# Mutating an antibody Fv against the serine-protein kinase RsbW

The target is the serine-protein kinase RsbW: MACETIKMEITTNPDYVSIIRLTASGIANKMGFPIDDIEDIKVAVSEACTNAIKHSKDDMFNIVFNILDNAINIEIQDNGKGYDVSSISTPDLENPKESGLGLFIIKTLMDDVDIESEHNQGTKIKMTKYLGVDI

The starting antibody Fv, numbered sequentially along each chain: VH: EVQLVQSGAEVKKPGSSVKVSCKASGGTAEYIITSWVRQAPGQGLEWMGAILVQPGRANYAQKFQGRVTITADESTSTAYMELSSLRSEDTAVYYCARLSDEYVPLAYWGQGTLVTVSS VL: NFMLTQPHSVSESPGKTVTISCTRSSGSILSNAVQWYQQRPGSAPTTVIYEYSKRPSGVPDRFSGSIDSSSNSASLTISGLKTEDEADYYCQSDEPNGPIIIFGGGTKLTVL

Predicted complex (target, then binder):
Amino acid sequence: MACETIKMEITTNPDYVSIIRLTASGIANKMGFPIDDIEDIKVAVSEACTNAIKHSKDDMFNIVFNILDNAINIEIQDNGKGYDVSSISTPDLENPKESGLGLFIIKTLMDDVDIESEHNQGTKIKMTKYLGVDI
Amino acid sequence: EVQLVQSGAEVKKPGSSVKVSCKASGGTAEYIITSWVRQAPGQGLEWMGAILVQPGRANYAQKFQGRVTITADESTSTAYMELSSLRSEDTAVYYCARLSDEYVPLAYWGQGTLVTVSS
Amino acid sequence: NFMLTQPHSVSESPGKTVTISCTRSSGSILSNAVQWYQQRPGSAPTTVIYEYSKRPSGVPDRFSGSIDSSSNSASLTISGLKTEDEADYYCQSDEPNGPIIIFGGGTKLTVL
């Protein structure tokens, strides 16, 4: 299958989440997603970016839009803290955010979600919305 | 900070439906997620489903798929759970629960609604 | 789907320490955060631990949470037991691939 890719490297500034959301909306609209699906994608992307910015160690994080014939796949990679739950008994200044109800929102809105997180390797969220035949 | 008030207890016959309401007051969370959890007498907690109020997406536990409908009315800050084709084993206390502003899962719980299904 | 297994009941004396286990049947306990709820008789549950070990505001620090990866389990520990701690305790986690919440079977804590 042919795959078109748009890559963004963005500063960890919350002000740029709106630009990323508009990019996702534009791609989804061009692909022919229904309005409700476009809104789902926008909310999921916003949540994932907000989490990446909040937990990043680095001044930058990465977004990849993979445009497939029947799906949009979005990968958001922070280069931040990640977490190692085996050390939870010690006090920690940061909250692991890839779990909890923020992730529940992403999983509710997208069709497929994969999360990879390791301590000091950051977190990658991969989310997919399929272009349905019947809405 | 957030208070959840549920509708009153109900007695139902088998085969009928029940609709329980959960009205919220307070809170300013960007996302509103309301879960429904039931507890049969002497039994544990059982998650039934949840709704993300905007955009109105609901998800259900497989056990209840096809019998439960979770909806929300944003204008009245009220969520609803409707369970159809009631059986005697559906006798339980039904709770609504909600995410807090600090992302504590199921931080606020309603007082519970007893639904009794008896022939 | 996976199950979360808790002991059916535990008991301990006031002032002592009790630990309640929550063992995940498949997949890693580390894959999805674990919460703990306290339910006193006749009352709705309240959250005492979230994200394995964090306490909501107002929960005393004698409540703590931990993980044992080798047994694929999470634990709730209550030190300095008080009679008001007598309640049912539930662990909870999420299914990895969907927005599904899973509860453990519950543990009745008796404070003798």
């Amino acid at each position: 299958m042919a795959c078109e890719t748009i890559k963004m490297e963005i500063t960890t500034n919350p002000d740029y989440v709106s630009i990323i959301r508009l990019t996702a909306s534009g791609i989804a609209n061009k692909m022919g997603f229904p309005i409700d699906d476009i809104e789902d994608i926008k909310v999921a992307v916003s949540e994932a970016c907000t989490n990446a910015i909040k937990h990043s160690k680095d001044d930058m994080f990465n977004i990849v839009f993979n445009i497939l014939d029947n799906a949009i796949n979005i990968e958001i990679q922070d280069n931040g803290k990640g977490y190692d739950v085996s050390s939870i008994s010690t006090p920690d200044l940061e909250n692991p955010k890839e779990s909890g109800l923020g992730l529940f929102i992403i999983k509710t809105l997208m069709d497929d979600v994969d999360i990879e997180s390791e301590h000091n390797q950051g977190t990658k969220i991969k989310m997919t919305k399929y272009l349905g035949v019947d809405i | 900070e957030v208070q959840l008030v549920q509708s009153g207890a109900e007695v139902k016959k088998p085969g009928s439906s029940v609709k329980v309401s959960c009205k919220a007051s307070g809170g300013t969370a960007e996302y509103i997620i309301t879960s429904w959890v039931r507890q049969a007498p002497g039994q544990g907690l059982e998650w039934m489903g949840a709704i993300l109020v905007q955009p109105g997406r609901a998800n259900y536990a497989q056990k209840f798929q096809g019998r439960v409908t979770i909806t929300a009315d944003e204008s009245t800050s009220t969520a609803y759970m409707e369970l159809s084709s009631l059986r005697s084993e559906d006798t339980a206390v039904y709770y609504c629960a909600r995410l807090s502003d600090e992302y504590v899962p199921l931080a606020y719980w309603g007082q519970g609604t007893l639904v009794t299904v008896s022939s | 789907n996976f199950m979360l297994t808790q002991p059916h009941s535990v008991s301990e004396s006031p002032g002592k320490t009790v630990t309640i286990s929550c063992t995940r049947s498949s997949g890693s306990i580390l894959s999805n955060a674990v919460q703990w709820y306290q339910q006193r008789p006749g009352s709705a549950p309240t959250t005492v631990i979230y994200e394995y070990s964090k306490r909501p505001s107002g929960v005393p620090d004698r409540f703590s949470g931990s993980i044992d990866s080798s047994s694929n389990s999470a634990s709730l520990t209550i030190s300095g037991l008080k009679t008001e701690d007598e309640a049912d305790y539930y662990c909870q986690s999420d299914e990895p691939n969907g927005p599904i919440i899973i509860f453990g079977g519950g543990t009745k804590l008796t404070v003798l």

The structures and binding effects described here may be plausible, but all are computed, not measured.

1. Q: What happens with lysine in place of VL Gly98, in CDR-L3? A: The mutant is a better predicted binder than the starting design and becomes the current lead. Like the glycine, the lysine only grazes target Lys107, but VH Tyr103 now rests against target Lys97, and VL Asn97 against target Val113. The benefit may be indirect, since replacing a flexible glycine can narrow the range of shapes a loop adopts.

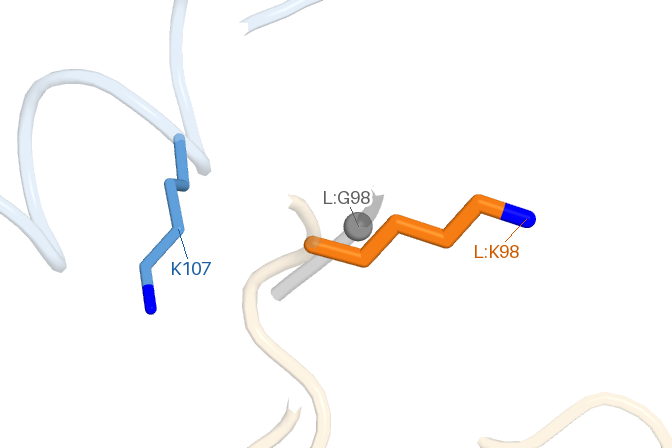
Lysine in place of VL Gly98 near target Lys107, with the old residue in gray, the new in orange and the target in blue. In every panel, a dashed line is a polar contact in that particular model; a bond that most other predictions lack is treated as absent in the text.

2. Q: How does phenylalanine fare in place of VH Arg57, in CDR-H2? A: It is predicted to impair binding severely, and the arginine stays. Arg57 forms a salt bridge with target Asp40 and lies against target Leu109. The mutant cannot be placed on the target with confidence, so its contacts are unknown. One possibility is that a rigid, nonpolar ring fits badly beside an acidic side chain.

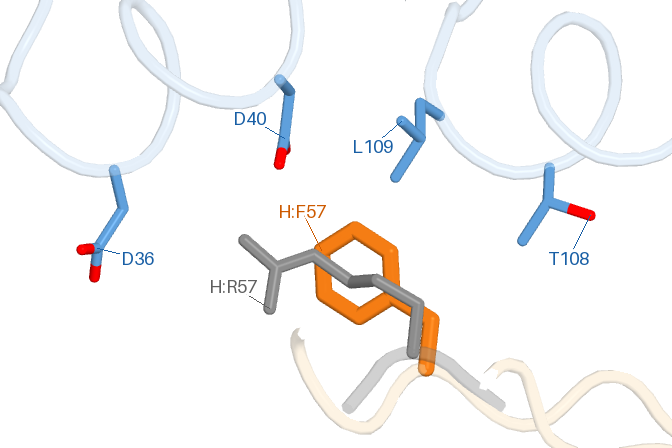
Phenylalanine in place of VH Arg57, with target Asp36, Asp40, Thr108 and Leu109.

3. Q: What about leucine in place of VL Asp94, in CDR-L3? A: This mutant is a far poorer predicted binder and is set aside. The aspartate's salt bridge to target Lys107 gives way to a leucine contact with target Phe104, and the Fv shifts on the target. VL Ile67 picks up target Leu93, while VH Tyr103 leaves target Lys97 and VL Leu30 leaves target Val85. The new nonpolar contacts apparently cannot make up for the charge pair.

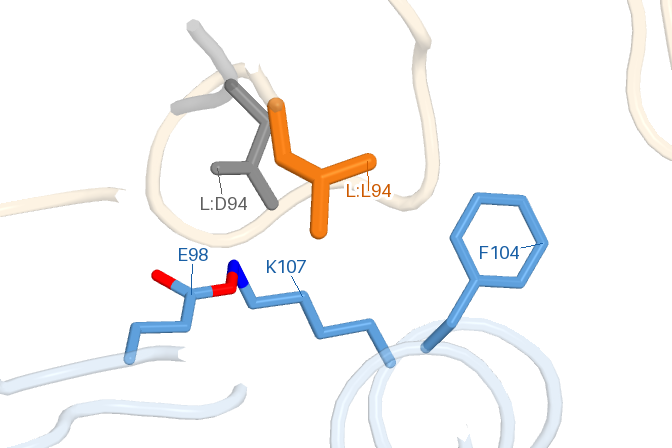
Leucine in place of VL Asp94, with target Glu98, Phe104 and Lys107.

4. Q: What does leucine do in place of VH Pro55, in CDR-H2? A: It is predicted to boost binding greatly and joins VL Lys98 in the current lead. Proline touches target Leu109, whereas leucine reaches both Leu109 and Val43, probably covering more of the hydrophobic surface these helical residues offer. Elsewhere, VH Ile33 gains contact with target Ile105, and VH Tyr103 parts from target Lys97.

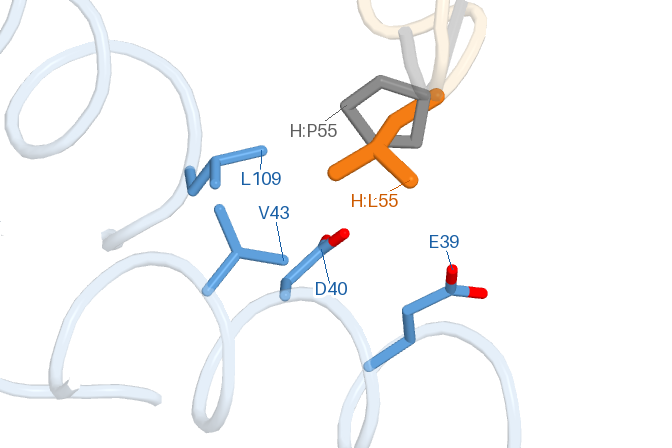
Leucine in place of VH Pro55, with target Glu39, Asp40, Val43 and Leu109.

5. Q: What is the effect of methionine in place of VH Asn59, in CDR-H2? A: The mutation is predicted to be harmful and is not kept. Asparagine only brushes target Phe104 and Thr108, while methionine settles against both. The contacts do not explain the loss, a reminder that more packing need not mean better predicted binding.

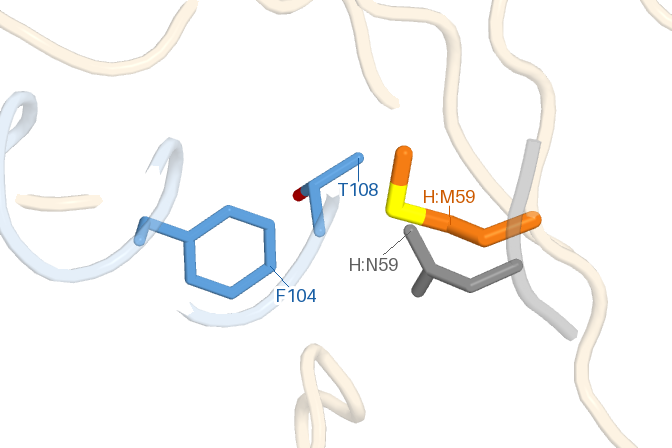
Methionine in place of VH Asn59, with target Phe104 and Thr108.

6. Q: How does valine compare in place of VH Leu55? A: It is predicted to diminish binding, so leucine remains. Valine still meets target Leu109 but loses target Val43, suggesting that it is too short for this site. Nearby, VH Arg57 gives up a hydrogen bond to the backbone of target Asp36 and comes close to target Lys129, another positive charge, which may add to the cost.

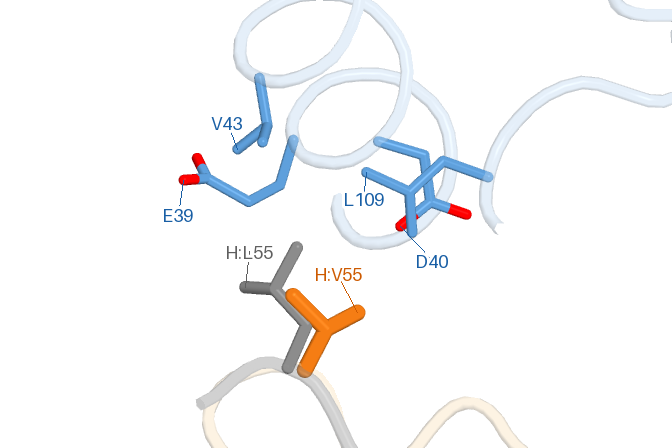
Valine in place of VH Leu55, with target Glu39, Asp40, Val43 and Leu109.

7. Q: What follows from glutamate in place of VH Pro105, in CDR-H3? A: It is predicted to improve binding, and this mutant becomes the current lead. Neither residue makes lasting contact with the target, but their neighbors change. VH Glu102 gains a backbone-to-backbone hydrogen bond with target Leu101, and VH Val104 meets target Phe104, while VH Asp101 loses contact with target Leu101. Removing proline's backbone constraint may let the loop sit more comfortably.

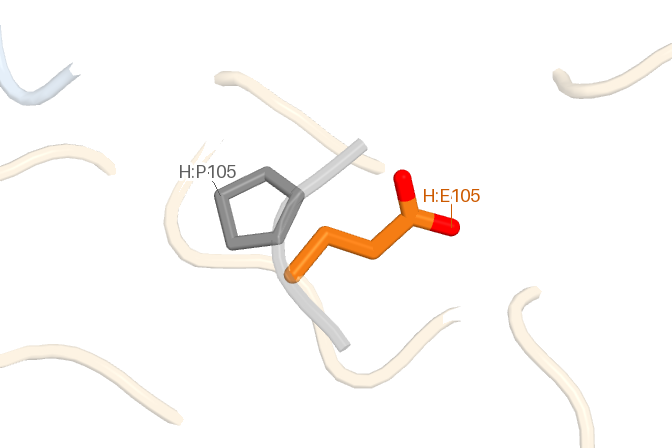
Glutamate in place of VH Pro105, with no target residue close enough to draw.

8. Q: What happens with aspartate in place of VL Glu95, in CDR-L3? A: Predicted binding is about the same, and the current lead keeps its glutamate. Both residues hydrogen-bond to target Lys107 through their own backbone, which may be why side-chain length matters little. VL Asn97 trades packing against target Val113 for a hydrogen bond to that residue's backbone, and the backbones of VH Val104 and target Ser99 form another.

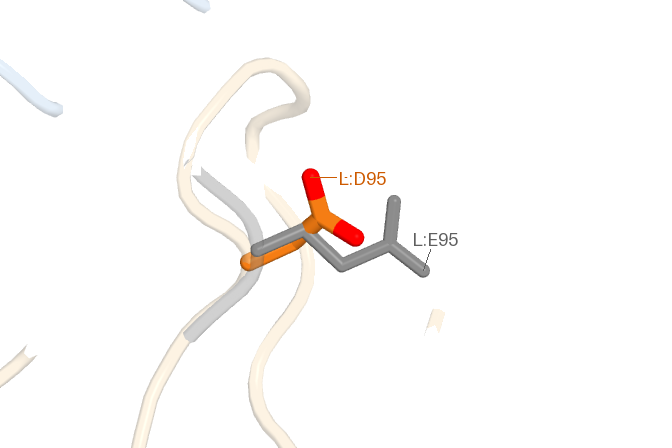
Aspartate in place of VL Glu95, with no target residue near enough to show.

9. Q: How does arginine fare in place of VH Leu55? A: It is predicted to be harmless but no improvement, so leucine stays. Arginine loses target Val43, keeps Leu109, forms salt bridges with Asp36 and Asp40, and hydrogen-bonds to the Asp36 backbone. VH Arg57 swaps its own bond to that backbone for a salt bridge with target Asp37. Pairing with this acidic patch seems to offset the lost hydrophobic contact.

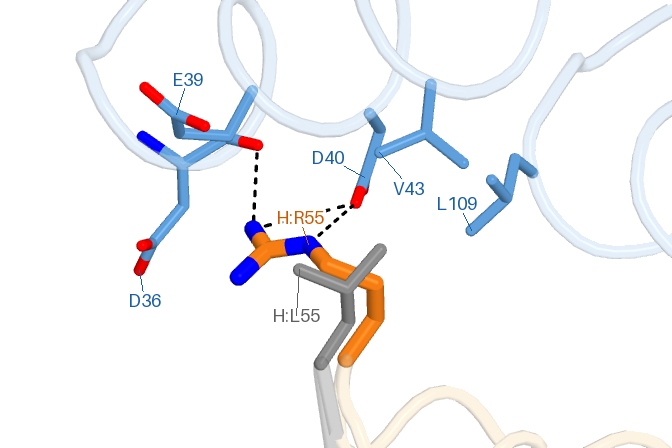
Arginine in place of VH Leu55, with target Asp36, Glu39, Asp40, Val43 and Leu109.

10. Q: What about threonine in place of VH Arg57? A: Predicted binding hardly changes, and arginine is retained. The salt bridge to target Asp40 and the contacts with target Asp36 disappear, but threonine hydrogen-bonds to Asp40 and nestles against target Thr108 and Leu109. The charge therefore looks dispensable in the current lead. Phenylalanine, tried in an earlier lead, may have suffered from its bulk or its lack of a polar group.

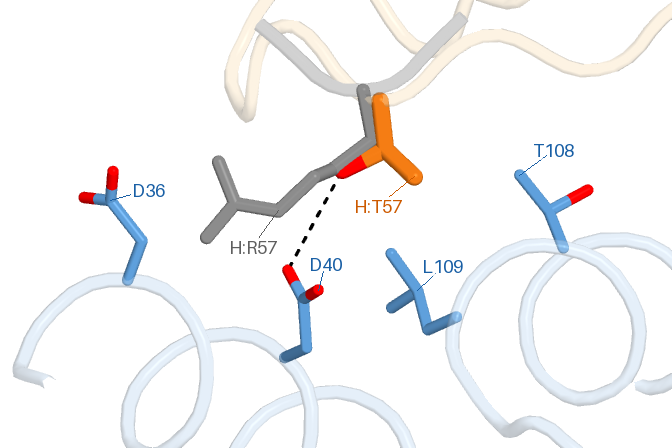
Threonine in place of VH Arg57, with target Asp36, Asp40, Thr108 and Leu109.

11. Q: What does valine do in place of VL Ile101, in CDR-L3? A: The mutant is a comparable predicted binder, and the current lead stands. Both side chains lean on target Phe104, so isoleucine's extra carbon appears to add little.

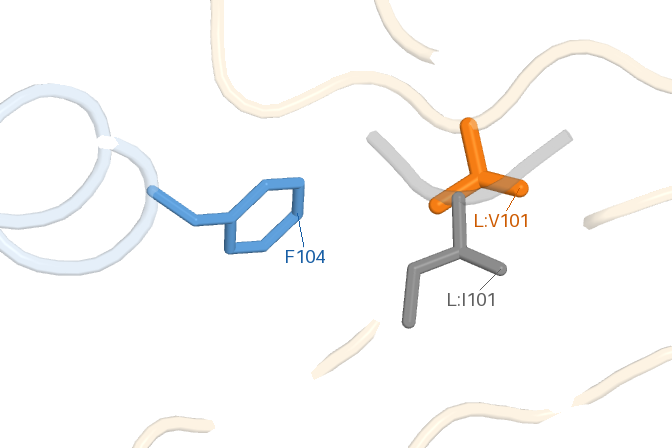
Valine in place of VL Ile101, with target Phe104.

12. Q: What is the effect of methionine in place of VH Val104, in CDR-H3? A: It is predicted to be neutral and is not carried forward. Methionine covers target Gly100 and Phe104 as valine does, while VH Leu99 loses touch with Phe104. The longer side chain may simply redistribute the packing around that ring.

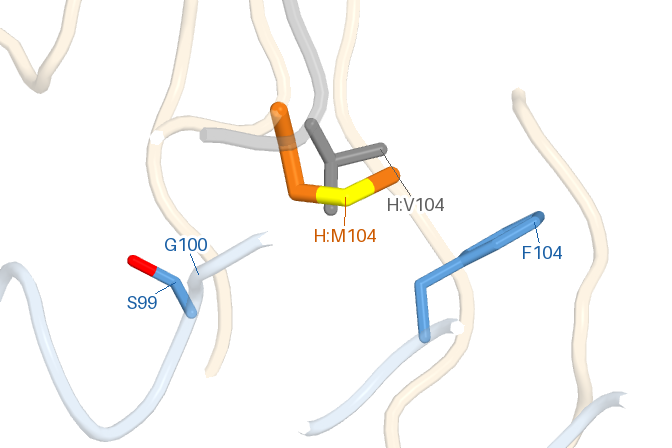
Methionine in place of VH Val104, with target Ser99, Gly100 and Phe104.

13. Q: How does leucine compare in place of VH Glu102, in CDR-H3? A: Predicted binding holds steady, and glutamate stays. The backbone-to-backbone hydrogen bond with target Leu101 survives the switch from a charged to a nonpolar residue, suggesting that this position works mainly through its main chain.

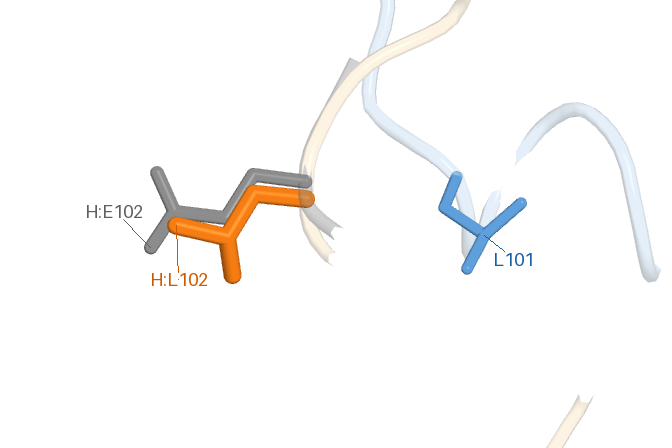
Leucine in place of VH Glu102, with target Leu101.

14. Q: What follows from glutamine in place of VL Lys98? A: The mutation is predicted to be harmless, though with no gain it is not adopted. Glutamine, like lysine, makes only glancing contact with target Lys107. Lysine's earlier advantage over glycine thus seems unlikely to come from its charge.

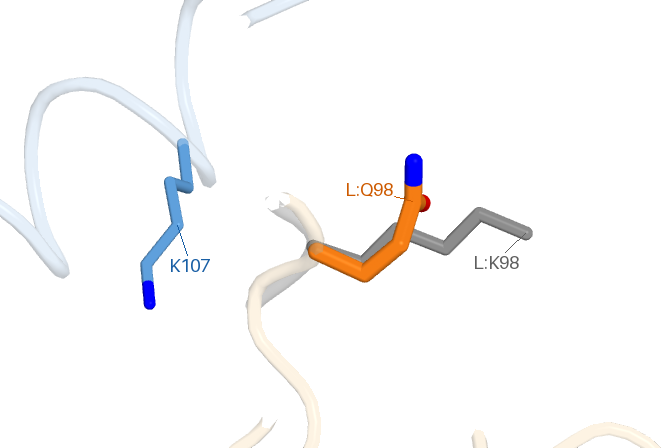
Glutamine in place of VL Lys98, with target Lys107.

15. Q: What happens with threonine in place of VH Tyr103, in CDR-H3? A: This is neither a better nor a poorer predicted binder, so tyrosine remains. Either residue just skims target Gly100 and Leu101, and the aromatic ring probably contributes little in the current lead.

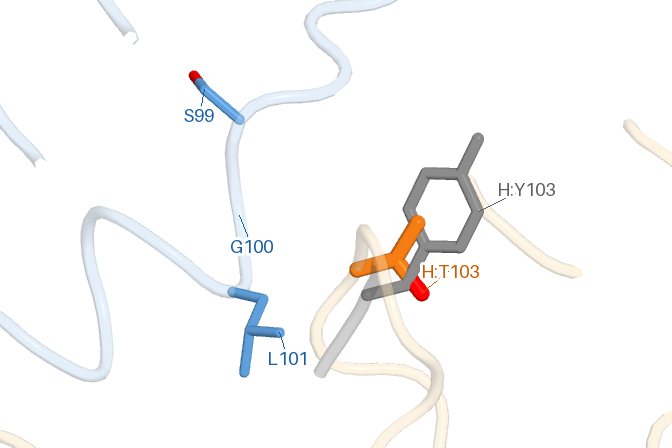
Threonine in place of VH Tyr103, with target Ser99, Gly100 and Leu101.

16. Q: What about alanine in place of VL Pro56, in CDR-L2? A: Predicted binding is essentially unchanged, and proline is kept. Neither residue engages the target consistently, which may account for the tolerance. VH Ile33 loses contact with target Leu101, at no evident cost.

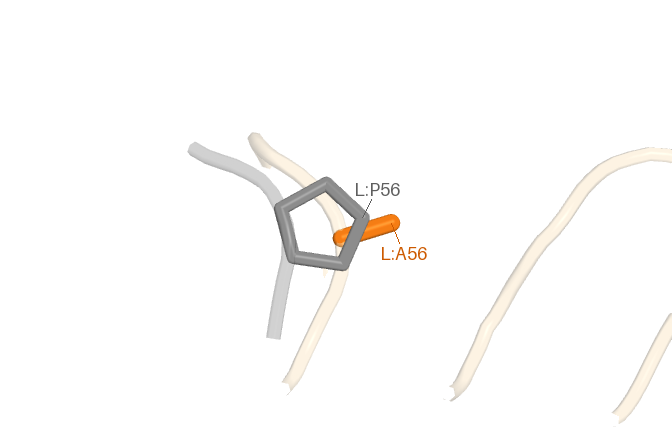
Alanine in place of VL Pro56, with no target residue close enough to appear.

17. Q: How does serine fare in place of VL Lys98? A: It is predicted to be neutral, leaving the current lead as it is. Serine, too, scarcely reaches target Lys107. With lysine, glutamine and serine performing alike, the original gain plausibly comes from the removal of glycine.

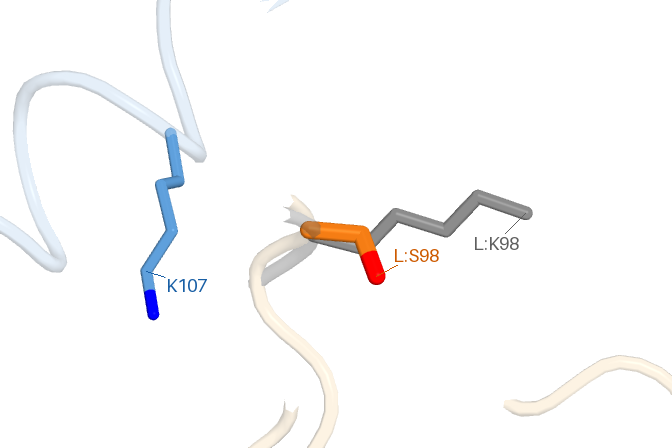
Serine in place of VL Lys98, with target Lys107.

The best design overall is mutant 7, a far better predicted binder than the starting Fv, with a confidently modelled interface. It carries lysine in place of VL Gly98, leucine in place of VH Pro55 and glutamate in place of VH Pro105.

Its sequence: VH: EVQLVQSGAEVKKPGSSVKVSCKASGGTAEYIITSWVRQAPGQGLEWMGAILVQLGRANYAQKFQGRVTITADESTSTAYMELSSLRSEDTAVYYCARLSDEYVELAYWGQGTLVTVSS VL: NFMLTQPHSVSESPGKTVTISCTRSSGSILSNAVQWYQQRPGSAPTTVIYEYSKRPSGVPDRFSGSIDSSSNSASLTISGLKTEDEADYYCQSDEPNKPIIIFGGGTKLTVL

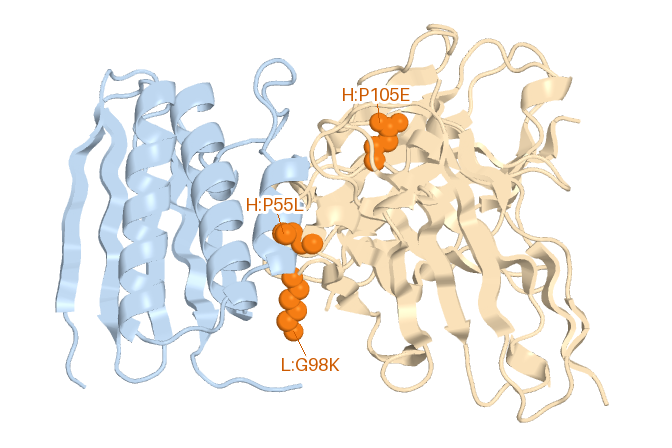
The whole final complex, with the target in pale blue, the binder in pale orange and the side chains that differ from the start as orange spheres.

So what does RsbW want from a binder? The predictions favor hydrophobic cover for its helical residues Val43, Leu101, Phe104, Ile105 and Leu109. VH Ile33, Leu99 and Val104 gather around target Phe104 together with VL Pro99 and Ile101, while VH Tyr31, Leu52 and Leu55 share target Val43, Ile105 and Leu109. At VH position 55, reach appears to matter: leucine extends to target Val43, and arginine does about as well by engaging target Asp36 and Asp40.

Around that patch, the predictions favor polar partners. These include aspartate at VL position 94 to pair with target Lys107, and a hydrogen-bond donor such as arginine or threonine at VH position 57, facing target Asp40. VH Glu102 and VL Glu95 bond through their backbones and tolerate the replacements tried. Residues with little direct contact count too, perhaps by shaping the loops: lysine, glutamine or serine suits VL position 98, and glutamate is preferred to proline at VH position 105.

The choices to avoid, by these predictions, are phenylalanine at VH position 57, leucine at VL position 94, proline or valine at VH position 55, methionine at VH position 59 and glycine at VL position 98.